The target is a DUF2171 domain-containing protein from Methylovorus.

Target sequence: MSVSHAILPGMPVLSAQNTKVGTVDGLEGTNLIKLTKDEQGQHHYIPKDWVASTDNAEVKLSCDEKRAVSEWLTQPN

Starting antibody Fv, numbered sequentially along each chain: VH: EVKLLESGPGLVAPSESLSITCTISGFSVSDHAISWIRQPPGKGLEWLGVIKADGKLNFNSLFKSRLSITRDNSKSQVFLEMDSLQTDDTAMYYCAKMASPGVLDYWGQGTSVTVSS VL: EIVMTQSPKFMSTSIGDRVNITCKATQNALFYLTWYQQKPGQSPQALIFLADIRNTGVPARFTGSGSGTDFTLTINNVKSEDLADYFCLQTGSKPLTFGSGTKLEIK

The two are predicted to dock like this:
């Protein structure tokens, strides 16, 4: 699915069920979104391929929160 | 290979302070949160507190007034300090690496602390 | 604070049996529940994280299930090396709180 708007720092990242997964810190390489530090002070990285929509200044994912937090990366690959 | 190793005094007199060092290899101490946990003899595990990757702290409110957690990033060490020890502070003390989201995935071997006159 | 009630405290079982260990939370922990195995003389090892995701290297006979307030660790086809203490940890709310533990003995 094509992304209709830019992915910018500060945008919330939401699961398919609109639960918050994180906040965009920036892009990493060609294929990852870097998230701001979480409650443990860690950055995480999610694939751009998970993005279903960037409407309303939000990054909406195609997967649920549990899958996102179980599969996200702690370092770029 | 991820390793955590606790080093403490073994024996502490009542009313004195405890200092335990967690020495870490296999990851950067600034990239992951480190929790401290203890297990009194014959009892369950108790979470004491955490130093987050960014250096911010959270403590279990039961221990907050007596605890300090610090780290030295250049030495890859995290330190637990506890004041005013009593005999019921006797326990095995662990440090553990926290993976996101909130999993203690690697634990040290633990160090035994006995509080006795 | 979320109190985790774990049962049973002790379980004596035979090789090949199926064992269920439960943790019940006083408040919703969502899926933020980890199961640990602690073999005699060893530090805890994570078996199952996020309620039902098996850690790398953990045999398929260990499964986790549940969410919210009710969580179960199931050990199918128990083997002699499963002699250990088992406990849960909830990380959905601070302070982090552990189940009281289950000592599994093999007949």
């Amino acid at each position: 699915m094509s992304v209709s708007h830019a992915i910018l720092p500060g945008m919330p990242v939401l699961s398919a069920q609109n639960t918050k997964v994180g906040t965009v810190d920036g892009l990493e390489g060609t294929n990852l979104i870097k998230l701001t530090k979480d409650e443990q002070g860690q950055h995480h990285y999610i694939p751009k391929d998970w993005v279903a929509s960037t409407d309303n200044a939000e990054v909406k994912l195609s997967c649920d929160e549990k899958r996102a937090v179980s599969e996200w990366l702690t370092q770029p690959n | 290979e991820v390793k955590l190793l606790e080093s403490g005094p073994g024996l502490v007199a009542p009313s004195e302070s405890l200092s335990i060092t967690c020495t870490i290899s296999g990851f950067s101490v600034s990239d992951h949160a480190i929790s401290w946990i203890r297990q009194p003899p014959g009892k369950g595990l108790e979470w004491l507190g955490v130093i987050k990757a960014d250096g911010k702290l959270n403590f279990n409110s039961l221990f907050k007034s007596r605890l300090s957690i610090t780290r030295d990033n250049s030495k890859s060490q995290v330190f637990l300090e506890m004041d005013s020890l009593q005999t019921d502070d006797t326990a095995m003390y662990y440090c553990a690496k926290m993976a996101s989201p909130g999993v203690l995935d690697y634990w040290g071997q633990g160090t035994s602390v006995t509080v006795s006159s | 604070e979320i109190v985790m009630t774990q049962s049973p405290k002790f379980m004596s079982t035979s090789i090949g049996d199926r064992v269920n260990i439960t943790c019940k939370a006083t408040q919703n922990a969502l899926f933020y529940l980890t199961w640990y195995q602690q073999k005699p003389g060893q530090s805890p090892q994570a078996l199952i994280f996020l309620a039902d995701i098996r850690n790398t290297g953990v045999p398929a006979r260990f499964t986790g299930s549940g969410s919210g307030t009710d969580f179960t660790l199931t050990i199918n086809n128990v083997k002699s090396e499963d002699l250990a203490d088992y406990f849960c940890l909830q990380t959905g709310s601070k302070p982090l709180t552990f189940g009281s533990g289950t000592k599994l003995e093999i007949k």

All structures and binding changes described here are a computational model's predictions, not experimental observations.

## Variant 1: heavy-chain 31, 32 and 100

With heavy-chain D31T, H32Y and S100G, predicted affinity rises sharply. D31 only grazes target Q42, whereas T31 rests against target Q75. Y32 gives up the histidine's hydrogen bond to Q42 and lays its larger ring against target T74 and Q75, while the heavy-chain A33 backbone takes over bonding to Q42.

Position 100 loses serine's hydrogen bonds to target D38 and H44 but gains a backbone bond to target W72, perhaps because glycine lets the loop approach closely. No swap can be credited alone, and all three enter the working design.

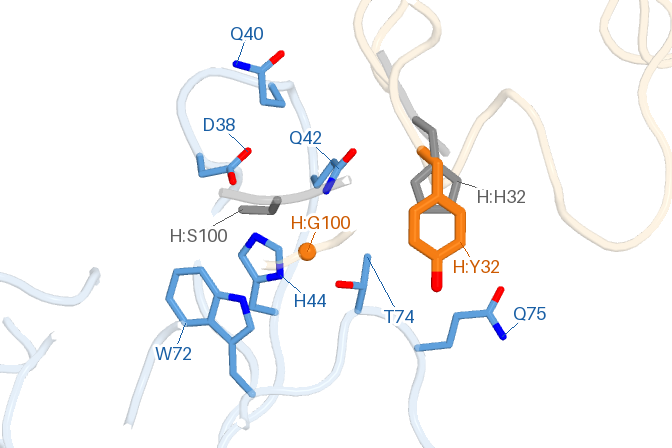
Heavy-chain S100G and H32Y near target Q42, H44, W72, T74 and Q75, with old side chains gray, new ones orange and target residues blue. The close-ups each come from a single predicted structure, whose polar contacts are dashed; only those that persist from model to model count as bonds in the text.

## Variant 2: light-chain 32 and 50

Light-chain Y32H and L50Y are strongly disfavored by the calculation. In the working design, Y32 hydrogen-bonds to target E65, and L50 bonds through its backbone to target K66 while nestling against V69 and S70 on the same helix. The variant has no reliable docked structure, so any explanation is inference: histidine may fall short of E65, and tyrosine may crowd the helix. Neither swap is kept.

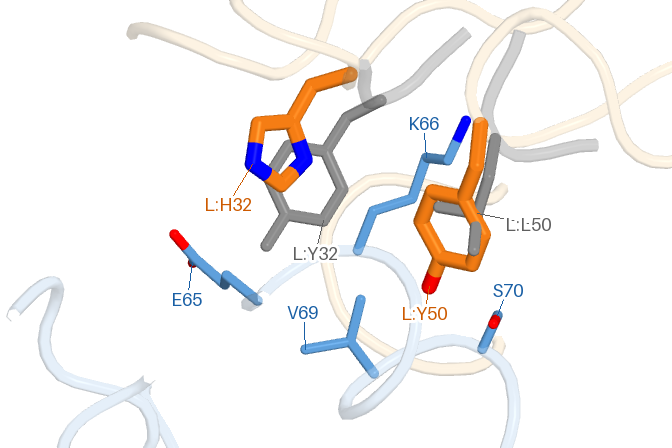
Light-chain L50Y and Y32H beside target E65, K66, V69 and S70.

## Variant 3: heavy-chain 31, 98 and 101

The modelled interaction gets much weaker with heavy-chain T31D, M98L and P101R. The original residues lie against target Q75, Q40 and the V69/S70 pair, respectively. The model cannot place the variant confidently, but a long, charged arginine may fit poorly where compact proline sits, and branched leucine may not follow methionine's path. The working design stands.

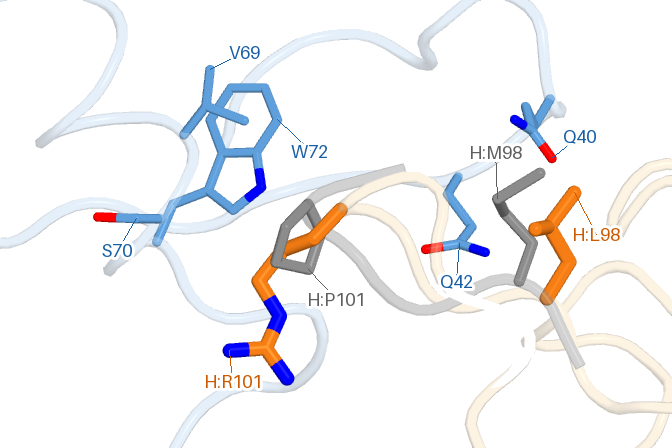
Heavy-chain P101R and M98L with target Q40, Q42, V69, S70 and W72.

## Variant 4: heavy-chain 54 and light-chain 50

Pairing heavy-chain D54P with light-chain L50F makes predicted affinity fall steeply. Proline cannot reproduce D54's salt bridge with target K37, and phenylalanine again puts a ring where leucine meets the target helix. Either could be responsible, and the structure is too uncertain to tell. Both are dropped.

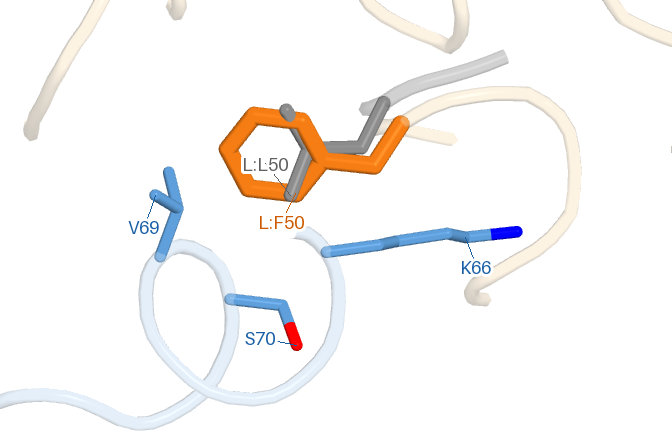
Light-chain L50F next to target K66, V69 and S70.

## Variant 5: heavy-chain 50, light-chain 31 and 52

Heavy-chain V50G with light-chain F31D and D52K scores as a much weaker predicted binder. V50 only brushes target Q40, but F31 covers target E65 and K66, and D52 forms a salt bridge with K66. No trustworthy complex emerges. Repulsion is a plausible cause, since the swaps would put an acid near E65 and a lysine near K66. None is carried forward.

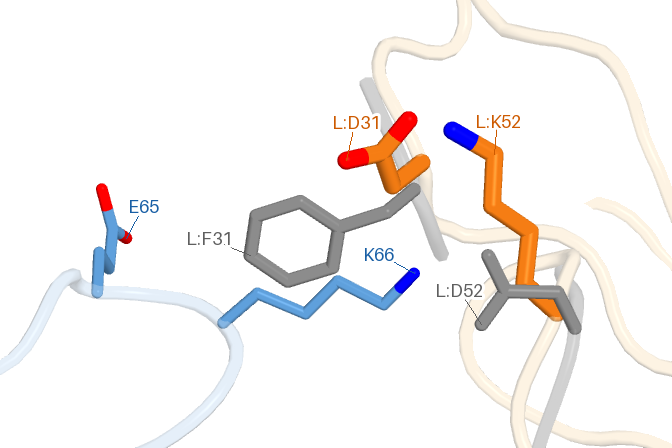
Light-chain F31D and D52K laid onto the earlier design's pose, beside target E65 and K66.

## Variant 6: heavy-chain 32 and 101

The calculation heavily disfavors heavy-chain Y32A and P101E. Alanine removes the ring that lies against target T74 and Q75, while glutamate brings a charge toward target V69 and S70, where it may lack a partner. With the binding geometry unresolved, these remain guesses, and the working design is retained.

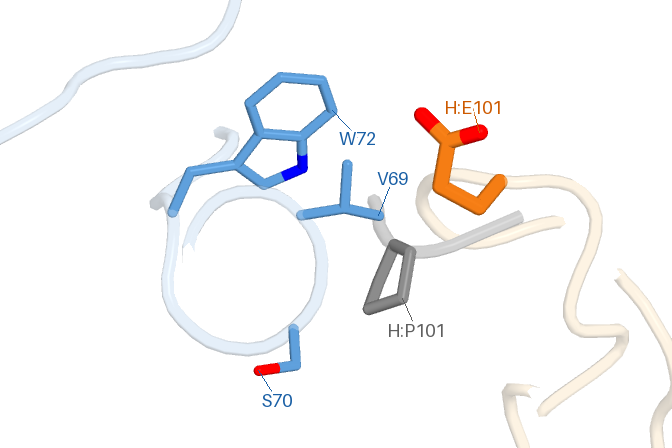
Heavy-chain P101E laid onto the earlier design's pose, near target V69, S70 and W72.

## Variant 7: light-chain 53 and 94

Light-chain I53L and K94E leave predicted affinity about the same. I53 leans on target K66, whereas L53 only skims target S70. K94's hydrogen bond to the target E39 backbone gives way to one from E94 to target Q40. Nearby, heavy-chain A33 gains contact with Q40 and heavy-chain K52 stops nestling against E39. Gains and losses may cancel, and the swaps are not adopted.

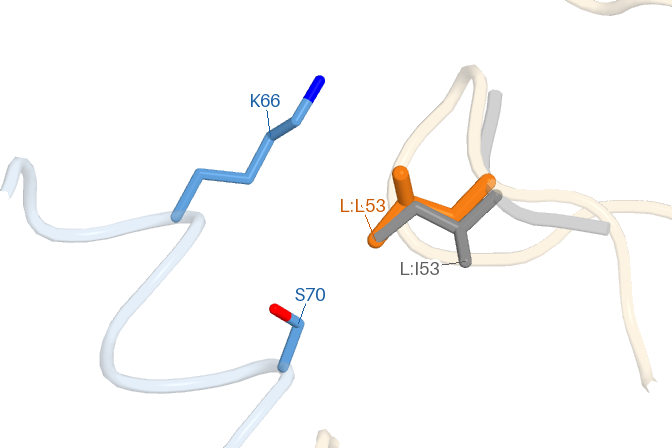
Light-chain I53L with target K66 and S70.

## Variant 8: heavy-chain 99 and 101

With heavy-chain A99S and P101Q, the modelled interaction gets stronger. Position 99 makes only glancing contact with target Q42 before and after. Q101 keeps proline's contact with target S70 and adds hydrogen bonds to the backbone of target V69 and W72. A neutral amide suits exposed backbone groups because it can bond to them without burying a charge.

Elsewhere, the backbone bond to Q42 passes from heavy-chain A33 to M98, and light-chain K94 trades its backbone bond with target E39 for a salt bridge. Q101 looks the likelier contributor, though it is not tested alone. Both swaps join the working design.

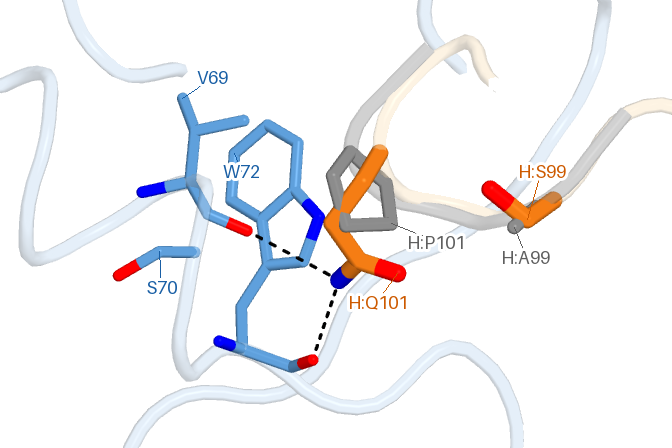
Heavy-chain P101Q and A99S with target V69, S70 and W72.

## Variant 9: heavy-chain 31, light-chain 31 and 94

Predicted affinity falls markedly with heavy-chain T31E and light-chain F31Y and K94H. E31 still touches target Q75, and Y31 keeps the ring contacts with target E65 and K66 while adding a hydrogen bond to E65. However, H94 loses the salt bridge to target E39 and hardly reaches Q40, and heavy-chain A53 loses contact with target Q42. These losses or the new acid may matter, but the contacts do not fully explain so large a drop. The variant is set aside.

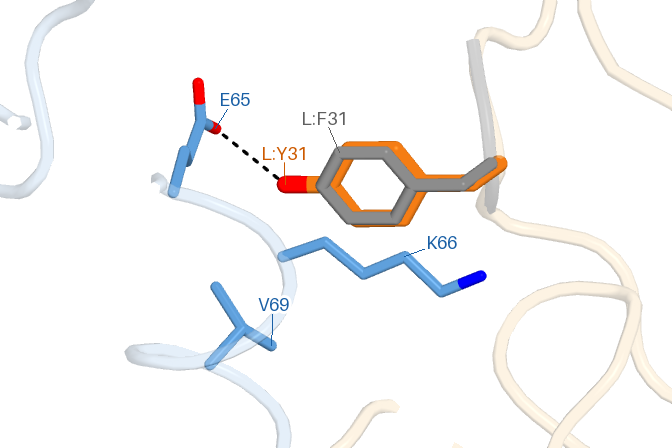
Light-chain F31Y beside target E65, K66 and V69.

## Variant 10: heavy-chain 101 and light-chain 32

Heavy-chain Q101M and light-chain Y32G greatly weaken the modelled interaction. Methionine lacks the amide that bonds to the backbone of target V69 and W72, and glycine has nothing to offer target E65. The predicted arrangement is unreliable, but the loss of these polar anchors is a reasonable explanation. Q101 and Y32 stay.

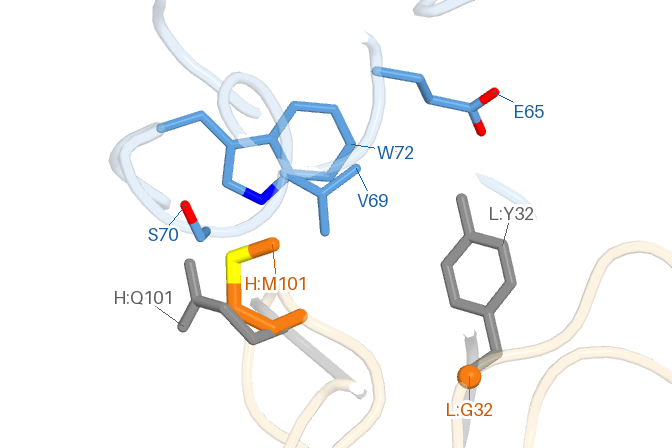
Heavy-chain Q101M and light-chain Y32G laid onto the earlier design's pose, with target E65, V69, S70 and W72.

## Variant 11: heavy-chain 99 and light-chain 32

The combination of heavy-chain S99N and light-chain Y32N is strongly disfavored by the calculation. Asparagine is bulkier than S99, which sits at the edge of target Q42, and much shorter than Y32, which reaches target E65. Crowding or lost reach could be the cause, though the model settles on no convincing complex. Neither swap is taken up.

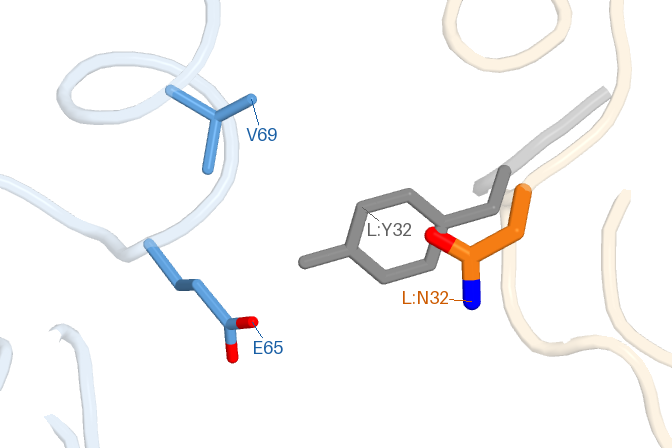
Light-chain Y32N laid onto the earlier design's pose, near target E65 and V69.

## Variant 12: heavy-chain 102 and light-chain 96

Predicted affinity rises with heavy-chain G102L and light-chain L96F. Neither original residue makes steady contact with the target. Now L102 presses against target Q40 and F96 lightly touches it, suggesting that the larger nonpolar side chains fill spare room around this glutamine.

The backbones of heavy-chain A33 and S99 bond to target Q42 in place of M98, and heavy-chain Y32 gains contact with target Q75. Light-chain K94 loses its salt bridge to target E39, so that pairing appears dispensable here. Both swaps pass into the working design.

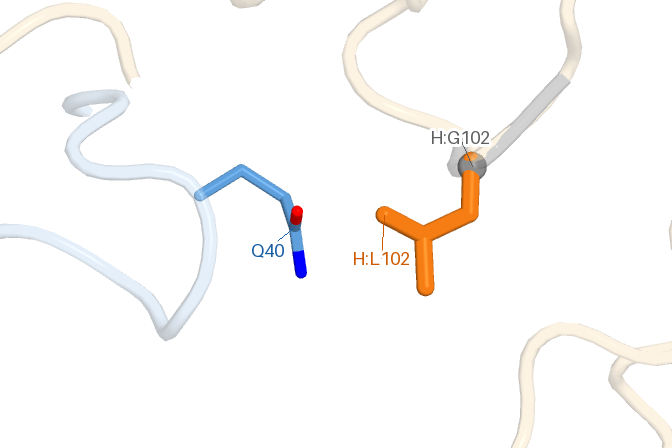
Heavy-chain G102L beside target Q40.

## Variant 13: heavy-chain 31 and light-chain 53

The modelled interaction gets weaker with heavy-chain T31D and light-chain I53L. D31 still meets target Q75, but neighboring heavy-chain Y32 loses its hydrogen bond and close contact with that residue. L53 again leaves target K66 and only skims S70. Heavy-chain D54 gains contact with target G41, while heavy-chain A53 loses contact with target Q42.

Because I53L also appears in a neutral variant, suspicion leans toward T31D, although the partner swaps and backgrounds differ. Both are discarded.

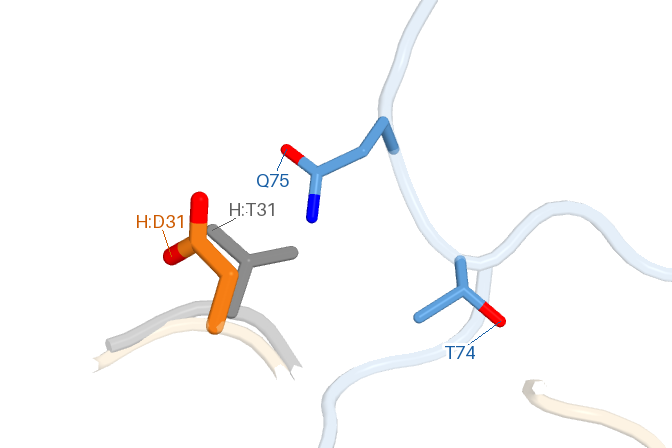
Heavy-chain T31D with target T74 and Q75.

## Variant 14: heavy-chain 100 and light-chain 32

With heavy-chain G100K and light-chain Y32F, predicted affinity drops a long way. G100 comes close enough to bond through its backbone to target W72, and lysine may not fit there. Phenylalanine keeps the ring of Y32 but lacks the hydroxyl that bonds to target E65. No dependable structure distinguishes these possibilities, and the working design is unchanged.

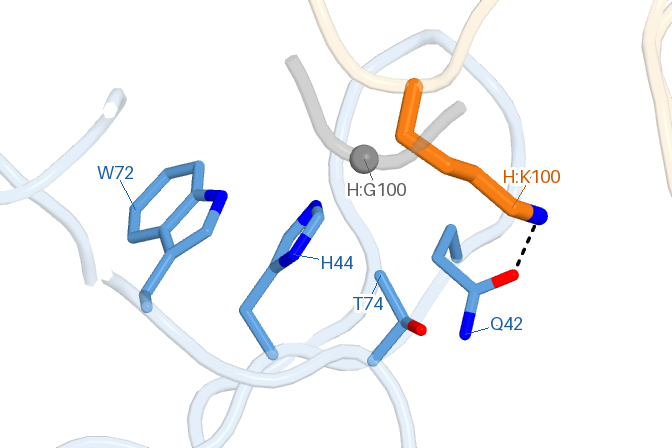
Heavy-chain G100K among target Q42, H44, W72 and T74.

## Variant 15: heavy-chain 99 and 100

Heavy-chain S99D and G100M are sharply disfavored by the calculation. The original residues use their backbones to bond to target Q42 and W72, so added charge and bulk could push the loop out of position. The variant's placement is too uncertain to confirm this, and the swaps are left out.

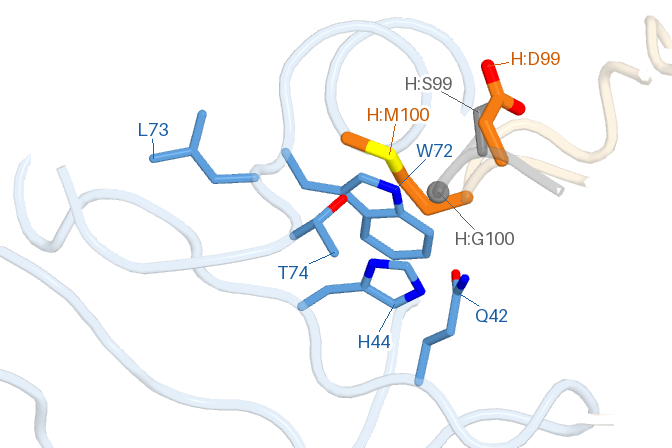
Heavy-chain G100M and S99D among target Q42, H44, W72, L73 and T74.

## The final design and the target's preferences

The best design is variant 12, with a confidently modelled interface and much higher predicted affinity than the start. It carries heavy-chain D31T, H32Y, A99S, S100G, P101Q and G102L, plus light-chain L96F.

Final sequence: VH: EVKLLESGPGLVAPSESLSITCTISGFSVSTYAISWIRQPPGKGLEWLGVIKADGKLNFNSLFKSRLSITRDNSKSQVFLEMDSLQTDDTAMYYCAKMSGQLVLDYWGQGTSVTVSS VL: EIVMTQSPKFMSTSIGDRVNITCKATQNALFYLTWYQQKPGQSPQALIFLADIRNTGVPARFTGSGSGTDFTLTINNVKSEDLADYFCLQTGSKPFTFGSGTKLEIK

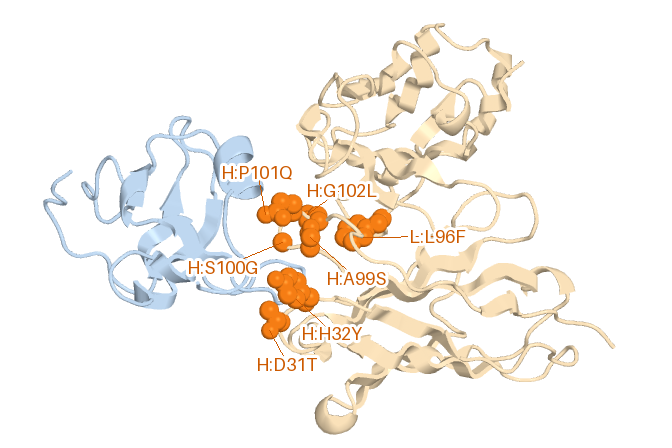
The final complex, with the target pale blue, the binder pale orange and side chains that differ from the start shown as orange spheres.

Along the target's K37–Q42 loop, the predictions favor an acid at heavy-chain 54 for K37 and nonpolar side chains at heavy-chain 98 and 102 around Q40. Heavy-chain K52 and light-chain K94 bond to the E39 backbone, while the backbones of heavy-chain A53, A33 and S99 hold Q40 and Q42.

Across target V69 to Q75, they favor a small serine and glycine at heavy-chain 99 and 100, followed by a neutral amide at 101 that bonds to target backbone. Heavy-chain T31 and an aromatic Y32 cover the T74/Q75 end.

On the target helix, they favor light-chain Y32 bonding to E65, an acid at light-chain 52 for K66, and nonpolar contact from light-chain F31, L50 and I53.

The disfavored variants suggest avoiding bulk at heavy-chain 99 and 100, charge at heavy-chain 101, acids at heavy-chain 31, rings at light-chain 50, like charges facing target E65 or K66, and replacement of light-chain Y32. Every variant combines swaps, so these are predicted patterns rather than isolated effects of single residues.